# A nanobody against a bacterial cupin, swap by swap

The starting design was a nanobody that sat with all three of its binding loops, the CDRs, against the strands and loops of a bacterial cupin domain-containing protein. Every structure and outcome here was computed, and none was checked by experiment.

The target: MADARVAPDNTPSMDLRGIPFQPTRHHGVAIHFYYSDRERGHAAVMIKMAPGSSYPRHRHKGAEELLILQGGYRDELGEHRAGEFVRYEDGSTHHPVALPGEDCVFFAIAQEGIELL

The starting binder: QVQLQESGGGLVQAGGSLRLSCAASERIDFFYDMGWFRQGPGKEREFAAAIDLINDNTYYADSVKGRFTISRDNDKNTVYLQMNSLKPDDTAVYYCAASDAPYSKGISRPSNYNYWGQGTQVTVSS

Structure prediction before any mutation:
Amino acid sequence: MADARVAPDNTPSMDLRGIPFQPTRHHGVAIHFYYSDRERGHAAVMIKMAPGSSYPRHRHKGAEELLILQGGYRDELGEHRAGEFVRYEDGSTHHPVALPGEDCVFFAIAQEGIELL
Amino acid sequence: QVQLQESGGGLVQAGGSLRLSCAASERIDFFYDMGWFRQGPGKEREFAAAIDLINDNTYYADSVKGRFTISRDNDKNTVYLQMNSLKPDDTAVYYCAASDAPYSKGISRPSNYNYWGQGTQVTVSS
């Protein structure tokens, strides 16, 4: 009986619970690939970082752009929190560390990948 | 430190088959790309085959397409290279390689890989 179905609320919302994150070898850091071009290093991903976890210092190859959906992280450019769009230019480096509180979740597009330092 | 150990090399007659194995000291589902490179006598190291462990897409050098098949077994932390219809030109040391970087630098490029095995000799006699 579907007639009583109320139309979905048009207010945008994010449901992060269904994202099939897979653990990485970096403790507290998980990733889900929406798209990955292994020849060029172009990728679209969702990343989840547990509070206090970090990802190794790395250099961006091409631009990396991201939108933070939950929580936040800190790097050399400052603190970055939910709702913030961040762009890292080709050749830039950083060492992100997730802020305390809830998991840091962000969507990212990498143009040519990263180089761990 | 991640260690990769190749096995399965040896001497085989032209037209024969071999299966190489590369066992990793850690779970291979923590890697994003794994592959095989080879270096023949007097030649530079060249790409042979690779597998994208995210999507199971496979990649082959033109010289081995249709004859070699790369596959994986996560339960055994192992990647395999099945080599059929072997030719004397396939004679080389075969190296296993792996990358734990989520973004690829190019799956056919040696610079994409930060872990390497010590190699296993394959010799194809005419």

Numbering ran sequentially along each chain, with no antibody scheme. The binder gathered D33, D52, I54, P102, S104 and I107 around target R38, while its E26 and D100 formed salt bridges with target R25. Binder Y32 lay against target F33, and binder Y103 reached a largely nonpolar patch on the strands.

## Round 1: D52E/I54T

We begin in CDR2, where D52 rested against target R38, and I54 against target F33 and R38. The D52E/I54T variant was predicted to lower affinity sharply.

It had no reliable pose to inspect. A longer acid may have fitted poorly, or threonine may have offered too little nonpolar surface.

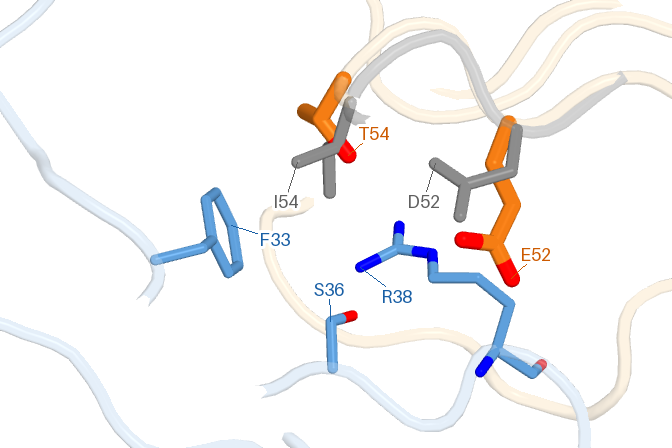
D52E/I54T laid onto the earlier pose near target F33, S36 and R38, with old side chains gray, new ones orange and target residues blue. Only one of the repeated predictions is pictured each time, with dashes for its possible hydrogen bonds; a bond that most other predictions lack is treated as absent in the text.

## Round 2: S104D

In CDR3, S104 touched target R38 and hydrogen-bonded to the target backbone at R38 and G41. Predicted binding under S104D was impaired.

The variant could not be placed with confidence. An acid beside an arginine sounds attractive, but aspartate may have been a poor neighbour for that stretch of backbone.

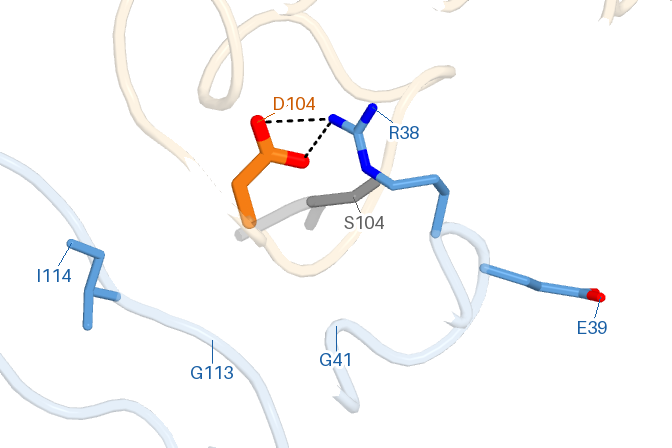
S104D beside target R38, E39 and G41.

## Round 3: F30V/S104D

The same swap returned with one at binder F30, which lay along target P23, T24 and R25. The modelled interaction of F30V/S104D lost strength against the running best, still the starting design.

No dependable pose emerged. Since S104D had already cost something alone, valine could not be singled out.

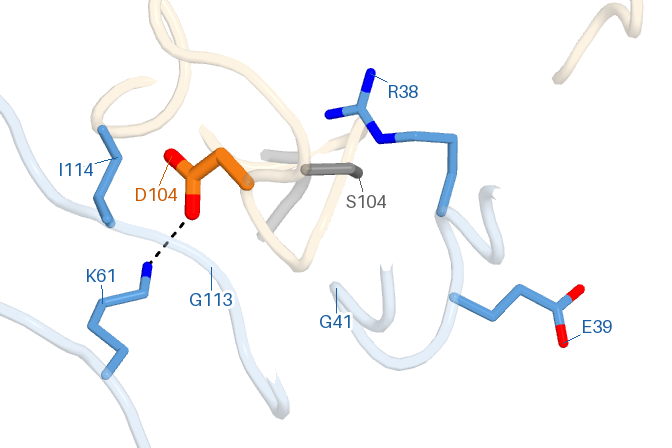
S104D in this double variant, near target R38, E39, G41 and K61.

## Round 4: E26S/F30M

In CDR1, E26 formed a salt bridge with target R25, and F30 covered the same target loop. Next to the running best, E26S/F30M was expected to bind worse.

Its placement was uncertain. Giving up the charge, the flat ring or both could have loosened the hold on that loop.

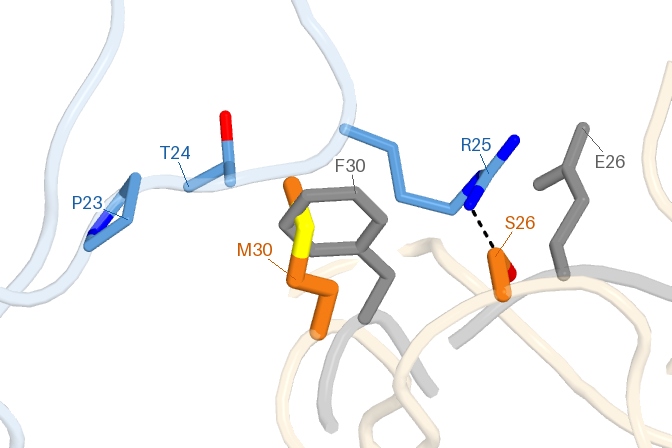
E26S/F30M beside target P23, T24 and R25.

## Round 5: Y59Q

Binder Y59, in CDR2, only grazed target R38 and E39. The computed verdict on Y59Q was an improved binder, and it became the running best.

Glutamine settled against target E39. Elsewhere, binder Y32 and D33 gained packing with target R38, and binder N55 hydrogen-bonded to the backbone of target S36, although binder F30 left target P23. A flexible amide probably suited this charged edge better than a bulky ring.

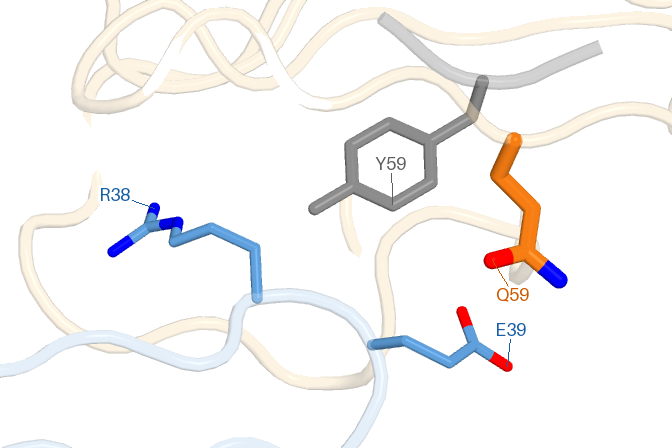
Y59Q beside target R38 and E39.

## Round 6: Y32V/I107T

Binder Y32 now touched target F33 and R38. In CDR3, I107 lay against target R38 and E39 and paired its backbone with that of R38. The Y32V/I107T variant came out as affinity-lowering in the prediction.

Valine lost target F33 and only brushed R38, while threonine stayed against that arginine without the backbone bond. Binder I54 and A101 also lost contacts with it. Gains elsewhere, including binder A101 against target L116, apparently did not repay the looser grip.

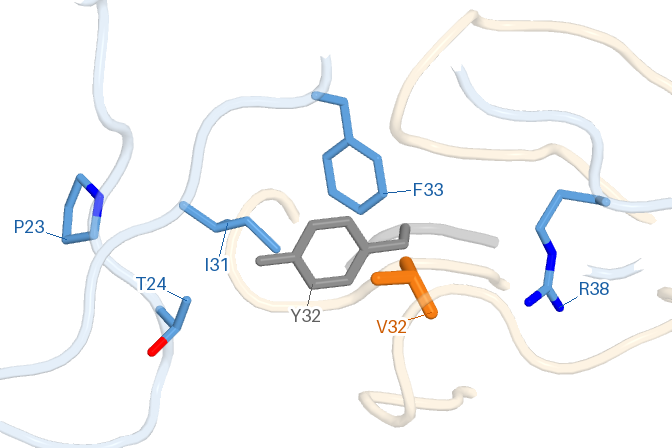
Y32V among target P23, T24, I31, F33 and R38.

## Round 7: P102L/G106A

In CDR3, P102 touched target Y55 and hydrogen-bonded through its backbone to target R38, while G106 skimmed target R38 and E39. Modelled binding under P102L/G106A was impaired.

Leucine reached target I31, I47 and Y55, and its backbone bond moved to Y55. Alanine stayed peripheral. Binder D33 and I54, however, lost their packing with target R38, so the new hydrophobic contacts may have come at the expense of the fit around that arginine.

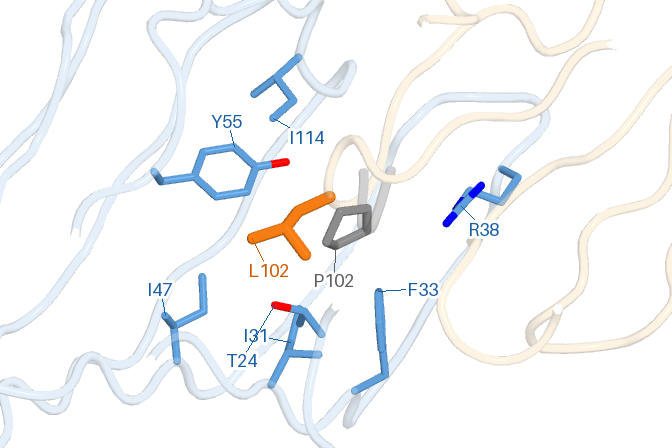
P102L among target I31, R38, I47 and Y55.

## Round 8: Y32D

This swap fell on binder Y32 alone, the ring against target F33 and R38. The predicted interaction of Y32D lost a great deal of strength against the running best.

There was no trustworthy pose. The likely lesson was that this position needed a broad packing surface, which a short acid could not supply even with an arginine nearby.

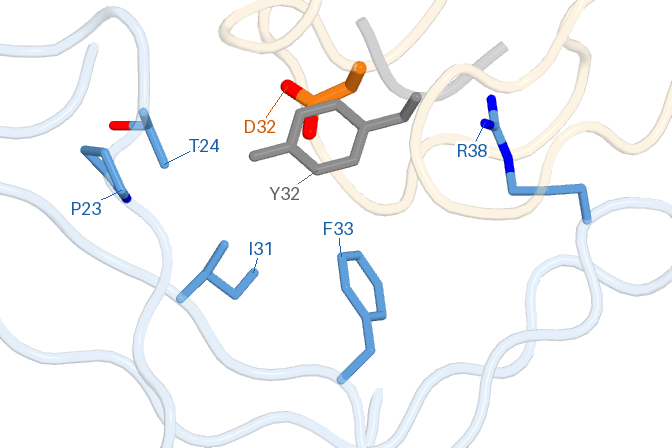
Y32D near target I31, F33 and R38.

## Round 9: Y32F/Y103W

Binder Y32, on target F33 and R38, changed together with binder Y103, which lay against target A43, V45, A110, G113 and I114 and hydrogen-bonded to target E64. Next to the running best, Y32F/Y103W was predicted to bind far worse.

The pose was unresolved. Both swaps removed a hydroxyl, but tryptophan also added bulk, perhaps more than the patch on the strands could accommodate.

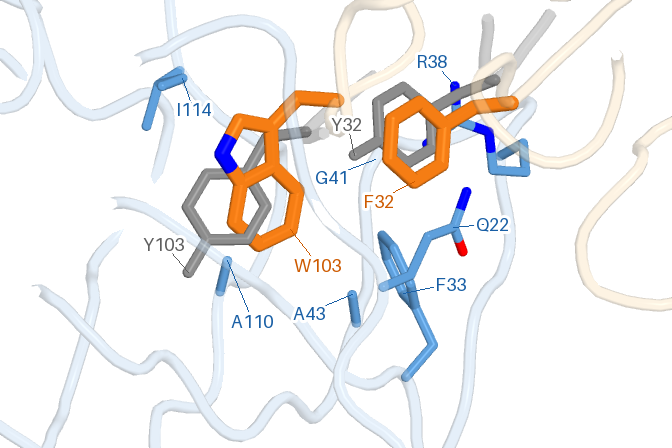
Y32F/Y103W with target F33, R38, A43, A110 and I114.

## Round 10: I28T/D52S/S104P

Binder I28, in CDR1, had no lasting target contact. Binder D52 and S104 both touched target R38, with S104 hydrogen-bonding to its backbone. The predicted verdict on I28T/D52S/S104P was an improved binder, and all three swaps joined Y59Q in the running best.

T28 still made no steady contact, S52 hardly reached target R38, and P104 nestled against target R38 and G41. Binder F30 and P102 gained target T24, and binder Y32 traded target R38 for a hydrogen bond to the backbone of target P23. Binder Y103 lost target A43 and V45. Proline may have stiffened CDR3 in a useful shape, but no variant isolated its contribution.

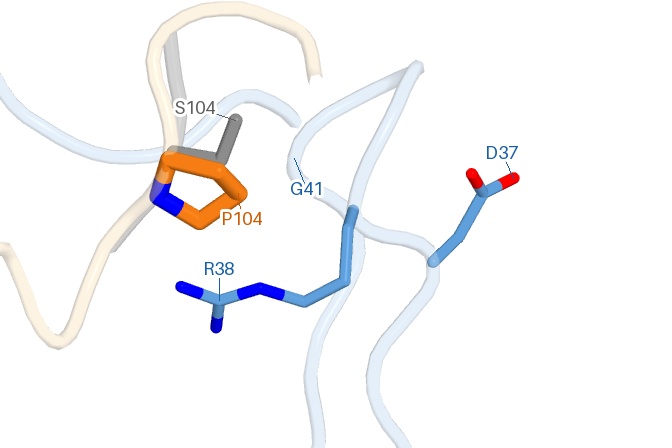
S104P beside target D37, R38 and G41.

## Round 11: Y32F

Binder Y32 now rested on target F33 and hydrogen-bonded to the backbone of target P23. The Y32F variant was computed to be roughly affinity-preserving, and the running best stayed as it was.

Phenylalanine gave up the hydrogen bond but lay against target Q22, I31 and F33. The wider packing seemed to offset the missing hydroxyl.

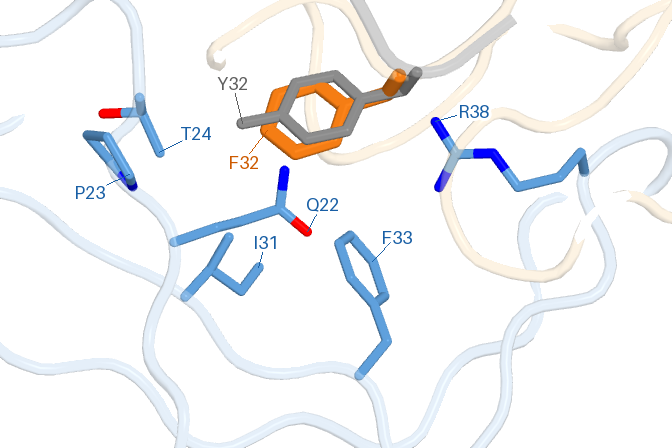
Y32F among target Q22, P23, I31 and F33.

## Round 12: A101V/Y103H/G106R

In CDR3, the backbone of A101 hydrogen-bonded to target R38, Y103 touched target A110 and I114, and G106 grazed target R38 and E39. Predicted binding under A101V/Y103H/G106R was severely impaired.

Without a reliable pose, the cause stayed open. Histidine offered the strands a smaller, more polar ring, while valine and arginine might have crowded the loop.

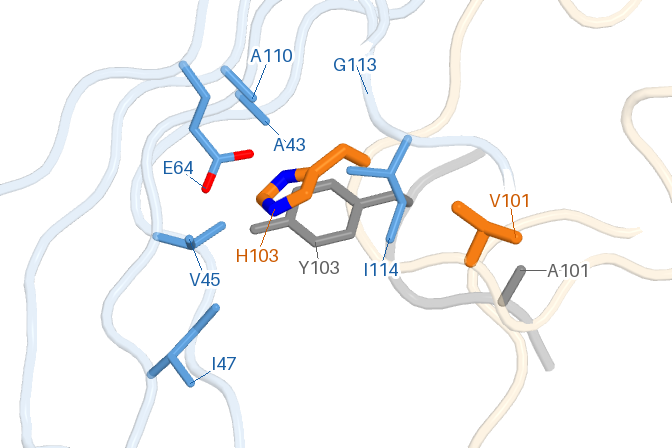
A101V/Y103H near target V45, E64, A110 and I114.

## Round 13: Y32N/G106F

Binder Y32 still held target P23 and F33, and binder G106 sat at the fringe of target R38 and E39. The modelled interaction of Y32N/G106F was far weaker than that of the running best.

No convincing placement was found. Asparagine could form hydrogen bonds but probably could not replace the ring's packing, and a large side chain in place of glycine may have distorted CDR3.

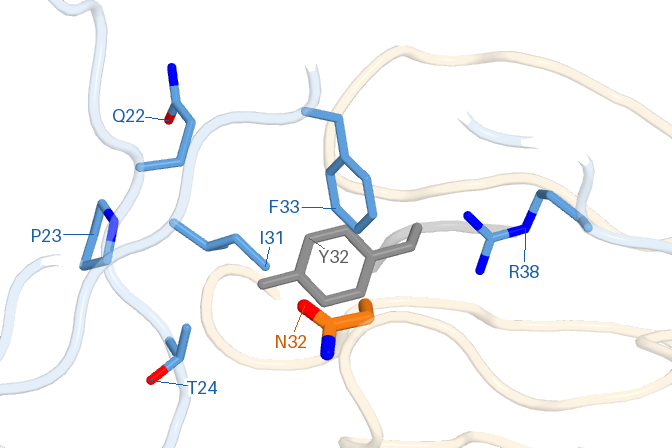
Y32N near target Q22, P23, I31 and F33.

## Round 14: Y32G/I107M

Binder Y32, on target P23 and F33, was swapped alongside binder I107, which both touched and hydrogen-bonded to target R38 and E39. Next to the running best, Y32G/I107M was expected to bind much worse.

The nanobody shifted. Glycine merely skimmed target R38, and methionine touched it without the old backbone bonds. Binder S52 gained a hydrogen bond to that arginine, but binder D33, I54 and A101 lost contacts there. Removing the ring, or the branched side chain in CDR3, plausibly took away a support for the pose.

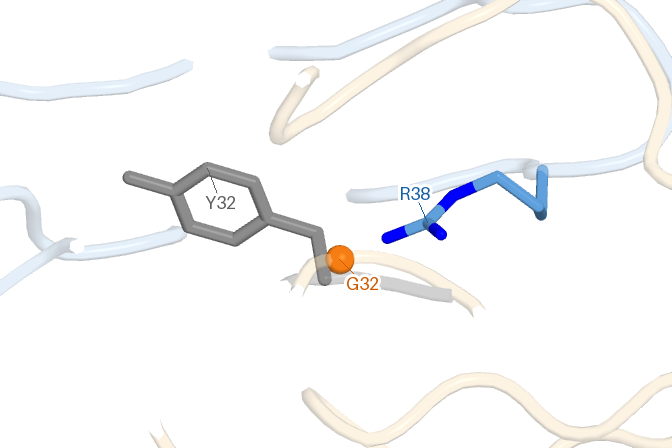
Y32G near target R38, with the old binder laid onto the new pose.

## Round 15: I54P/N55F

Back in CDR2, I54 spanned target F33 and R38, while N55 lightly brushed target S36. The computed verdict on I54P/N55F was a heavily impaired binder.

Again the pose moved. Proline kept only target F33, and phenylalanine found no steady partner. Binder E26 regained its salt bridge with target R25, but binder Y32, P102 and P104 lost their respective links to target P23, T24 and G41. Proline may have bent CDR2, though either swap could have been responsible.

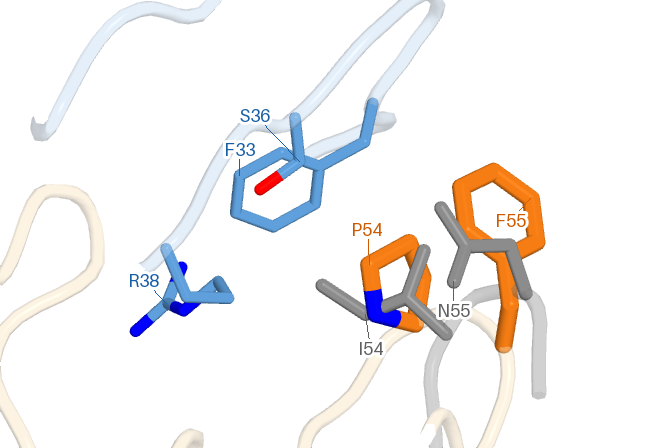
I54P/N55F beside target F33, S36 and R38.

## Round 16: F30E/G106F

Binder F30 lay along target P23, T24 and R25, and binder G106 scarcely met target R38 and E39. The F30E/G106F variant was predicted to be strongly affinity-lowering.

It gave no dependable pose. Glutamate may have sacrificed useful packing, but G106F had also appeared in an earlier steep loss, so the blame could not be divided.

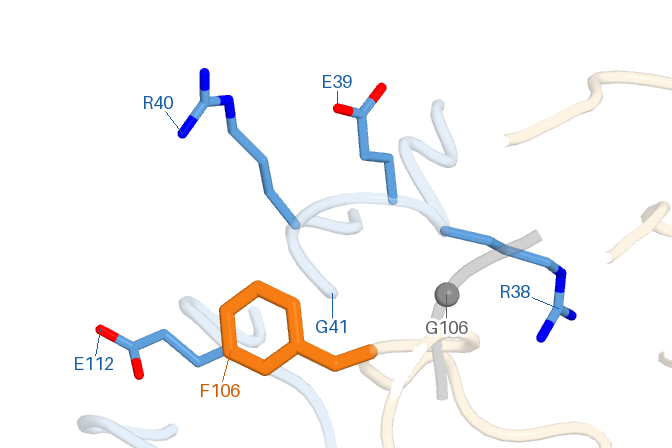
G106F near target R38, E39, R40, G41 and E112.

## Round 17: Y32F/N55D

Binder Y32 touched target F33 and bonded to the backbone of target P23, while binder N55 just reached target S36. Predicted binding under Y32F/N55D was improved, and both swaps were kept.

Phenylalanine again met target Q22, I31 and F33, and aspartate still only grazed target S36. Because Y32F alone had been about neutral on this same background, N55D appeared to make the difference, by itself or together with F32. The contacts did not explain why, although longer-range attraction to target R38 was one possibility.

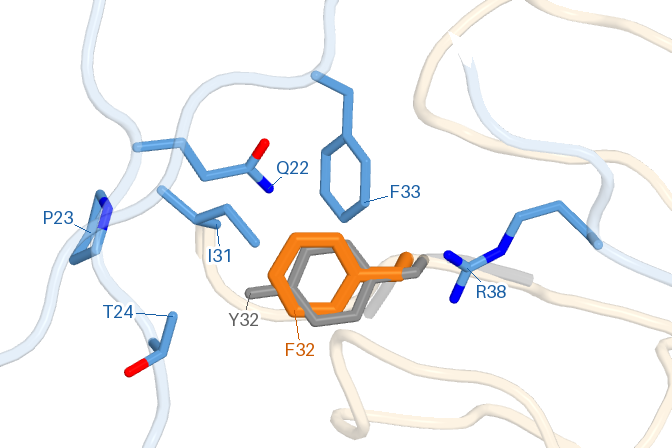
Y32F in this double variant, among target Q22, P23, I31 and F33.

## I28T/Y32F/D52S/N55D/Y59Q/S104P

Together these swaps made the overall best design, which had a confidently modelled interface and was predicted to bind far better than the start.

Its sequence: QVQLQESGGGLVQAGGSLRLSCAASERTDFFFDMGWFRQGPGKEREFAAAISLIDDNTQYADSVKGRFTISRDNDKNTVYLQMNSLKPDDTAVYYCAASDAPYPKGISRPSNYNYWGQGTQVTVSS

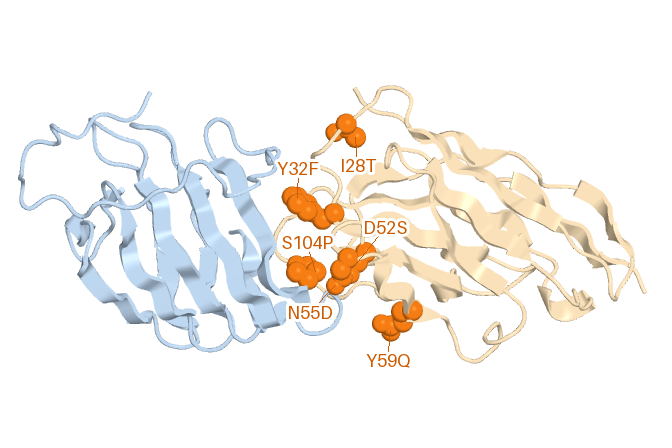
The whole final complex, with the target pale blue, the binder pale orange and side chains that differ from the start as orange spheres.

So what did this target want? The predictions favored a binder wrapped around target R38, with an acid at binder position 33, nonpolar packing from I54, P104 and I107, and backbone hydrogen bonds from A101, P102 and I107. Binder D100 paired with target R25, and binder I107 and S108 held target E39.

They also favored an aromatic ring at binder position 32 against target F33, with the hydroxyl optional, and retained binder F30 and P102 on target T24 and binder Y103 on target G113 and I114. At the binder's rim, they preferred glutamine at 59 and, alongside F32, aspartate at 55.

They disfavored aspartate at binder positions 32 and 104, despite the nearby arginine. Enlarging binder G106 or replacing F30, I54, P102, Y103 or I107 also fared poorly, though those swaps were seen only in combinations. Above all, the predictions favored keeping the ring on target F33 and the grip on target R38 over trading either for new contacts elsewhere.